The target is an antiterminator Q family protein from Hafnia.

Target sequence: MRDIQKVLDMWGAWVASDSNGVDWPRVAAGFKGITPPPRKSRQQCCDDDGIAIDTAVGRLKNHNYDSYELLILYYVLRVPFRKIGKMKHCSDTHICKRIQAAEGFIDGCLAMAGITLELDC

Starting nanobody, numbered sequentially along the chain: QVQLQESGGGLVQPGGSLRLSCAASGDTRRIKIVGWYRQAPGHQRELVAVKVNEDNSIYTESVKGRFTISRDNARKMVYLQMNSLKPEDTAVYYCNAKVPLPSYYTGDLYDYWGQGTQVTVSS

All structures and binding effects described here were computed rather than measured.

## Design 1

Asn53Phe + Lys98Phe + Tyr105Phe was predicted to be severely damaging relative to the starting nanobody, the first reference. Binder Asn53 in CDR2 had grazed target Tyr68, while in CDR3 Lys98 had rested on target Leu77 and Tyr105 on Pro38. The edits removed polar groups and a charge, but the variant could not be placed reliably, leaving the cause open.

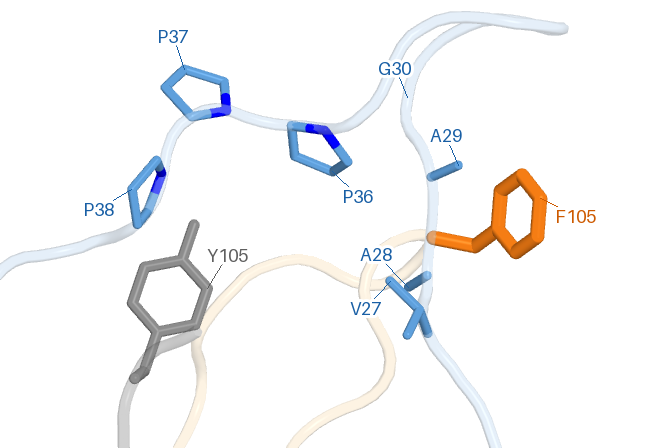
Tyr105Phe overlaid on the reference pose near target Pro36 to Pro38, with the old side chain gray, the new one orange and target residues blue. Each close-up shows one of several predicted models, with close polar atoms joined by dashes; the text counts only contacts that most of the models share.

## Design 2

With Ser57Leu + Leu109Val, the modelled interaction became much weaker. Binder Ser57 in CDR2 had only brushed target Tyr65 and Glu69, whereas Leu109 in CDR3 lay against Ala16. No dependable complex emerged, but the shorter valine may have fallen short of that small side chain.

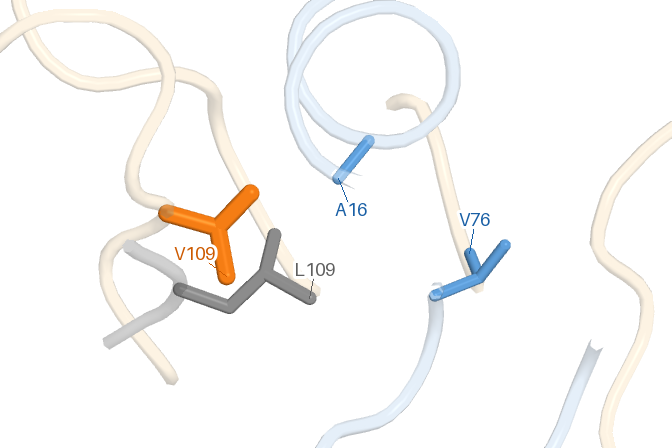
Leu109Val beside target Ala16 and Val76.

## Design 3

Ser103Gly + Asp108Val, both in CDR3, was predicted to bind far more weakly. Binder Ser103 had been marginal to target Trp24, but Asp108 had hydrogen-bonded to target Ser41 and formed a salt bridge with Arg78. Valine can do neither, a plausible explanation, although the variant's position was uncertain.

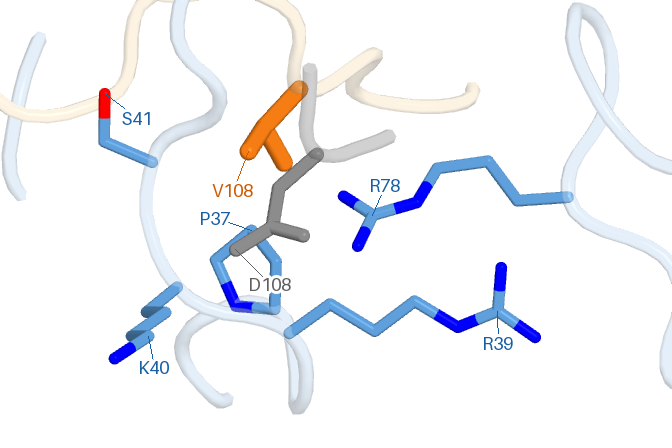
Asp108Val near target Ser41 and Arg78.

## Design 4

Lys32Asp + Tyr104Trp + Gly107Gln was expected to be a much weaker binder. Binder Lys32 in CDR1 had hydrogen-bonded to the backbone of target Val15 and Ser17, and a short, negative aspartate cannot donate to carbonyl oxygens. The other edits enlarged lightly engaged CDR3 residues. Without a credible complex, their effects could not be separated.

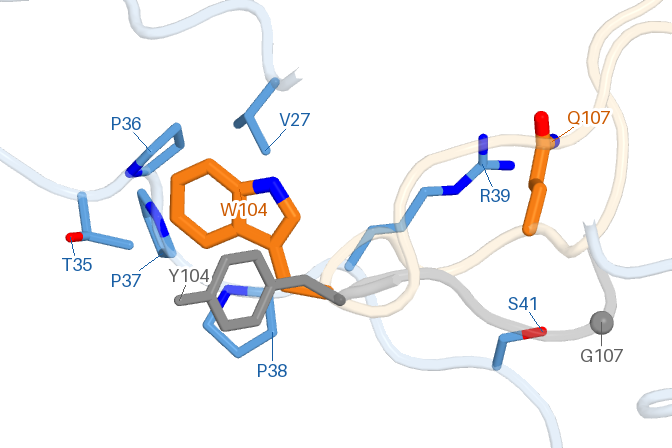
Tyr104Trp + Gly107Gln overlaid on the reference pose near target Thr35 to Arg39 and Ser41.

## Design 5

Val52Pro + Ser57Leu + Leu101Phe was predicted to bind far worse. Binder Val52 in CDR2 had sat against target Ile72, while Ser57 and Leu101 made only glancing contacts, the latter with target Arg39. The binding mode was unresolved. Proline lacks a backbone NH and may have distorted CDR2.

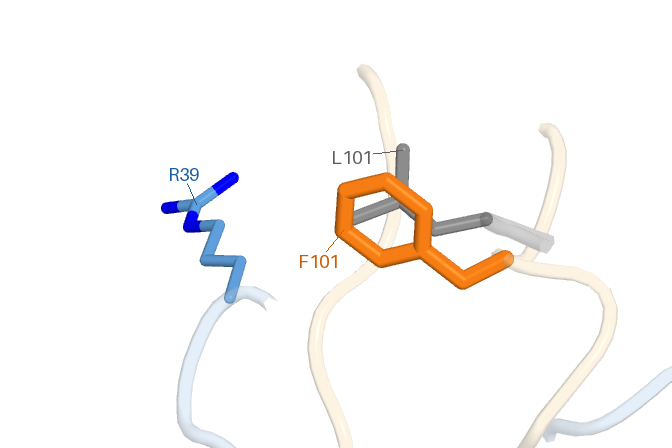
Leu101Phe overlaid on the reference pose beside target Arg39.

## Design 6

For Arg30Lys + Ile33Leu + Leu109Pro, the prediction was heavy damage. In CDR1, binder Arg30 had skimmed target Asp18 and Ile33 had leaned on Leu77. Both replacements were conservative, whereas proline at 109 restricted CDR3 and removed the leucine covering target Ala16. That may have mattered, but no trustworthy complex was available to check.

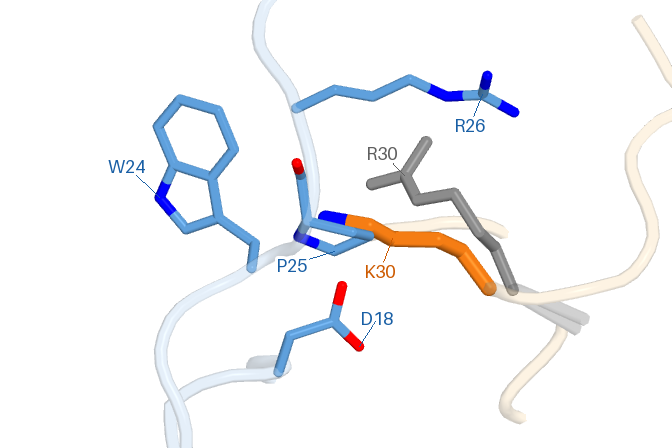
Arg30Lys overlaid on the reference pose near target Asp18 and Trp24.

## Design 7

Asn53Phe + Tyr105Pro + Thr106Tyr was predicted to be advantageous and became the reference. Where binder Asn53 had grazed target Tyr68, Phe53 met the hydrophobic Val15 and Ile72. Pro105 gave up the tyrosine's contact with target Pro38, touching Gln43 and making a backbone-to-backbone hydrogen bond with Gln44. Thr106 had hydrogen-bonded to the backbone of target Arg42; Tyr106 instead lay along Ser41, Arg42 and Gln43 and bonded to Gln44 through its own backbone.

The nanobody also shifted. Its Asp55 gained a salt bridge with target Lys61, while its Asn56 lost contact with Lys61 and most of its hold on Tyr68. Hydrophobic burial and closer pairing of the two loops probably helped, though no edit was isolated. Asn53Phe had also appeared in design 1, so an edit cannot be judged by one combination.

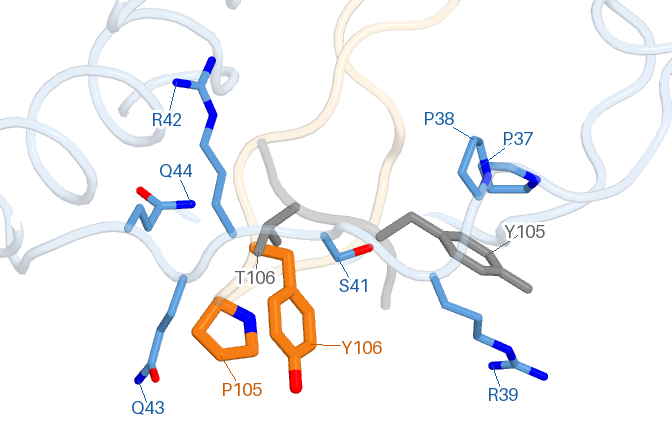
Thr106Tyr + Tyr105Pro beside target Ser41 to Gln44.

## Design 8

Pro102Val + Pro105Leu made the modelled interaction much weaker. As the nanobody moved, its residue 102 traded target Phe31 for Val22. Leu105 merely brushed target Arg42, without the proline's Gln43 contact or Gln44 backbone bond. The two prolines may have held CDR3 in a shape suited to the target loop.

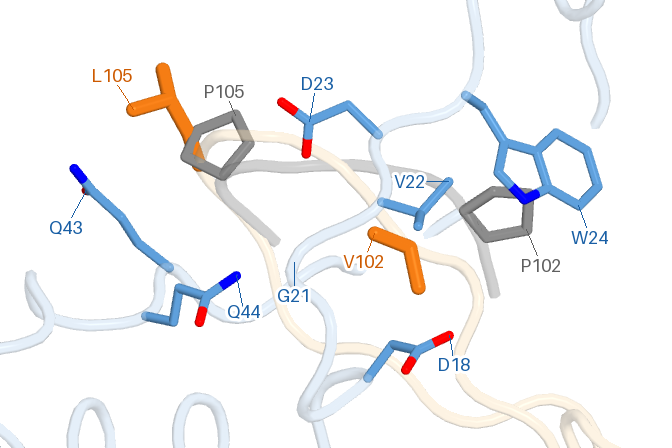
Pro102Val + Pro105Leu near target Val22, Trp24, Gln43 and Gln44.

## Design 9

Pro102Trp + Gly107Trp + Asp108Asn was predicted to bind much worse. Binder Pro102 had contacted target Phe31, and Gly107 had paired its backbone with that of target Arg42, where a tryptophan might not fit. Asparagine at 108 could still hydrogen-bond but lacked the charge for target Arg78. These remain inferences, since the placement was unreliable.

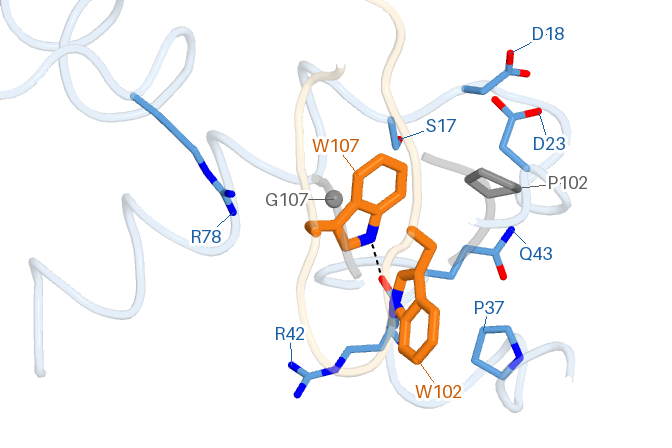
Gly107Trp + Pro102Trp near target Asp18, Asp23, Arg42 and Arg78.

## Design 10

A far weaker binder was expected from Ser57Trp + Pro102Ala + Tyr110Trp. Binder Ser57 had been peripheral, Pro102 had touched target Phe31, and Tyr110 had rested on Ile34. Added bulk or a looser CDR3 could have been responsible, but no convincing complex distinguished them.

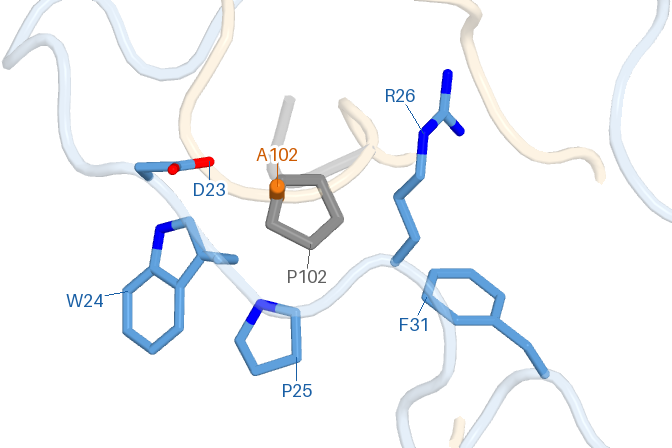
Pro102Ala overlaid on the reference pose near target Trp24 and Phe31.

## Design 11

Val50Thr + Asp108Phe was predicted to be strongly damaging. Threonine introduced a hydroxyl where binder Val50 in CDR2 had met the nonpolar target Leu77. Phenylalanine removed the carboxylate that engaged target Ser41 and Arg78. The new arrangement was uncertain, but both edits appeared to mismatch their surroundings.

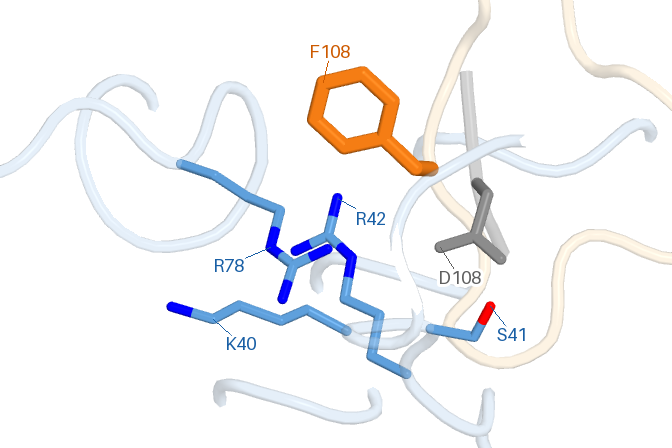
Asp108Phe overlaid on the reference pose near target Ser41 and Arg78.

## Design 12

Val50Trp + Leu101Trp + Tyr106Leu was predicted to bind much more weakly. Tryptophans replaced binder Val50, against target Leu77, and Leu101, against Phe31 and Pro37, possibly crowding both sites. Leucine at 106 lacked the flat ring that had covered target Ser41 to Gln43. The model settled on no clear binding mode.

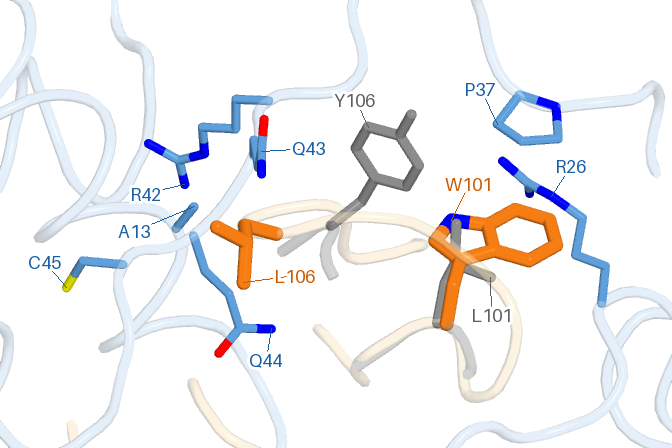
Tyr106Leu + Leu101Trp overlaid on the reference pose near target Pro37 and Arg42 to Gln44.

## Design 13

With Phe53Asn + Asn56Leu + Ser57Thr, the modelled interaction grew stronger, and this became the reference. Binder Asn56 had only skirted target Tyr65 and Tyr68, but Leu56 settled against Tyr68 and Ile72. Asn53 lost the phenylalanine's contacts, Thr57 stayed peripheral, and the nanobody shifted, breaking the salt bridge between its Asp55 and target Lys61. Leucine's fit to a hydrophobic helical surface probably outweighed these losses.

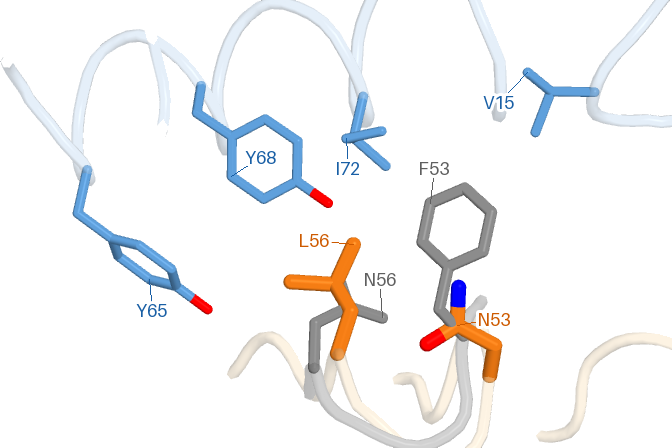
Asn56Leu + Phe53Asn near target Val15, Tyr65, Tyr68 and Ile72.

## Design 14

Tyr59Thr + Tyr106Ser was expected to bind far worse. Binder residue 59 in CDR2 made only slight contact before and after. Ser106 retained just target Ser41, and as the nanobody moved, both 105 and 106 lost their backbone bonds to target Gln44. A new hydrogen bond from the binder's own Gln44 to target Lys86 did not compensate. The tyrosine ring may have steadied the loop pairing.

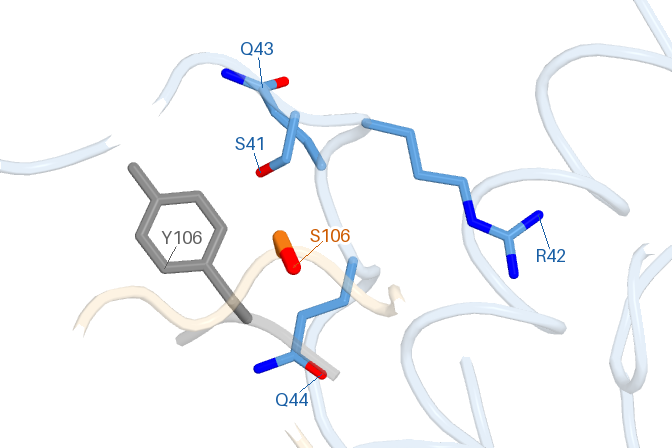
Tyr106Ser beside target Ser41 to Gln44.

## Design 15

Asn53Phe + Thr57Ser was predicted to bind more tightly and was carried forward as the reference. Binder Phe53 regained target Val15 and Ile72, which the asparagine had left untouched, and the bridge from Asp55 to target Lys61 returned. Residue 57 only grazed target Glu69 either way, making phenylalanine the likelier contributor. This sequence differed from design 7 solely by Asn56Leu, which isolated that edit as a predicted gain.

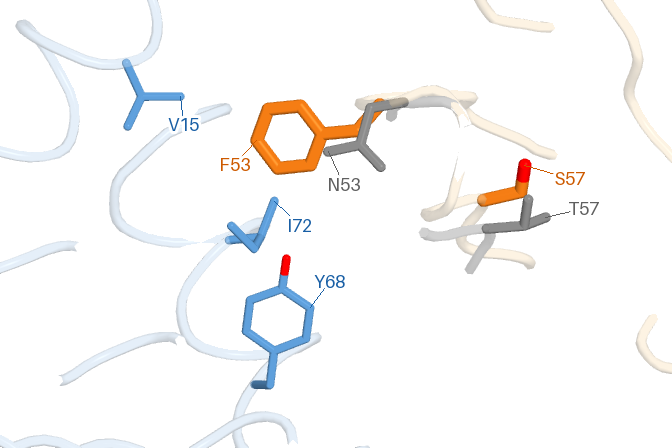
Asn53Phe + Thr57Ser near target Val15, Tyr68 and Ile72.

## Design 16

Val52Ser + Ile58Leu + Tyr112Trp greatly weakened the modelled interaction. Binder Val52 had contacted target Ile72, and Ile58 had fitted against Glu69, Ile72 and Leu73, while Tyr112 had no consistent partner. A polar serine and a differently branched leucine may have spoiled the CDR2 packing, although the variant could not be positioned with certainty.

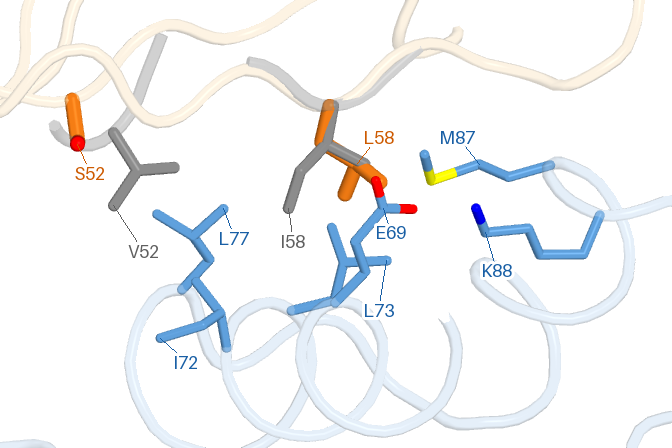
Ile58Leu + Val52Ser overlaid on the reference pose near target Glu69, Ile72 and Leu73.

## Design 17

Arg30Lys + Asp55Asn + Tyr106Phe was predicted to be highly damaging. In a shifted complex, binder Lys30 lost the arginine's contact with target Trp24, and neutral Asn55 could not keep the salt bridge to Lys61. Phe106 kept target Ser41 and the backbone bond to Gln44 but lost its packing with Arg42 and Gln43. Three conservative edits each shed a contact, and their shares were unknown.

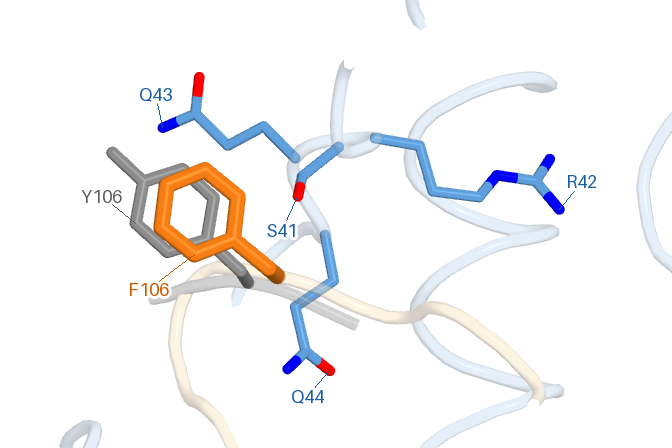
Tyr106Phe beside target Ser41 to Gln44.

## Design 18

Leu101Asn + Tyr106Arg + Leu109Glu was expected to be a far weaker binder. Polar residues replaced the binder leucines on target Pro37 and Ala16, and arginine at 106 brought positive charge toward target Arg42. Lost hydrophobic contact and repulsion were plausible causes, with no reliable complex to confirm either.

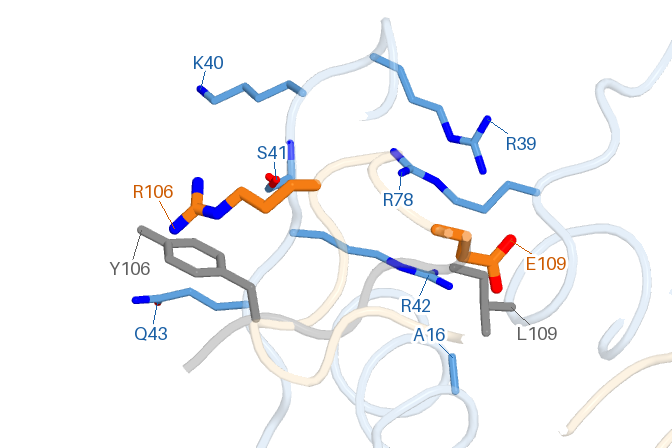
Tyr106Arg + Leu109Glu overlaid on the reference pose near target Ala16, Ser41 and Arg42.

## The resulting nanobody

Design 15 was the best overall. It carried Asn53Phe + Asn56Leu + Tyr105Pro + Thr106Tyr and was predicted to bind far better than the starting nanobody, with a confidently modelled interface.

Final sequence: QVQLQESGGGLVQPGGSLRLSCAASGDTRRIKIVGWYRQAPGHQRELVAVKVFEDLSIYTESVKGRFTISRDNARKMVYLQMNSLKPEDTAVYYCNAKVPLPSYPYGDLYDYWGQGTQVTVSS

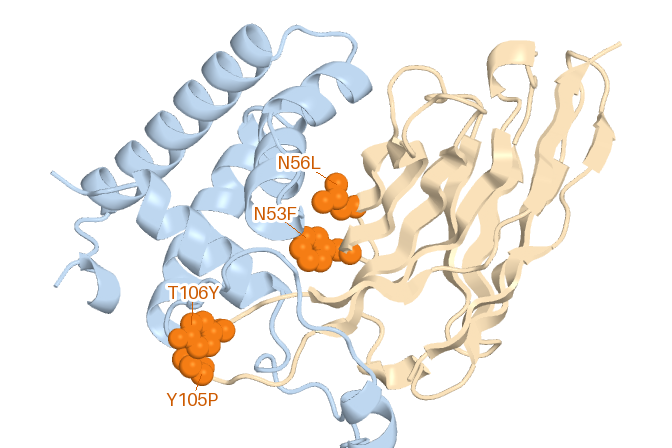
The final complex, with the target pale blue, the binder pale orange and side chains that differ from the start as orange spheres.

## What the target wants

The predictions favored hydrophobic side chains against the target's helices: binder Phe53 on Val15 and Ile72, Leu56 on Tyr65, Tyr68 and Ile72, Val52 and Ile58 around Ile72, Ile33 and Val50 on Leu77, and Leu109 on Ala16. Along the target's Ser41 to Gln44 loop, they favored binder Pro105, Tyr106 and Gly107, which combined backbone hydrogen bonds with a broad aromatic contact.

The favored designs also kept specific polar partners: binder Asp108 for target Ser41 and Arg78, Asp55 near target Lys61, and Lys32 for the target backbone at Val15 and Ser17. The unedited framework residues Leu47, Thr60 and Glu61 held target Met87.

The predictions disfavored designs that removed those charges, put polar groups on hydrophobic patches, introduced tryptophans, or replaced Pro102 or Tyr106. Because edits came in groups, these cautions apply most firmly to the combinations tried.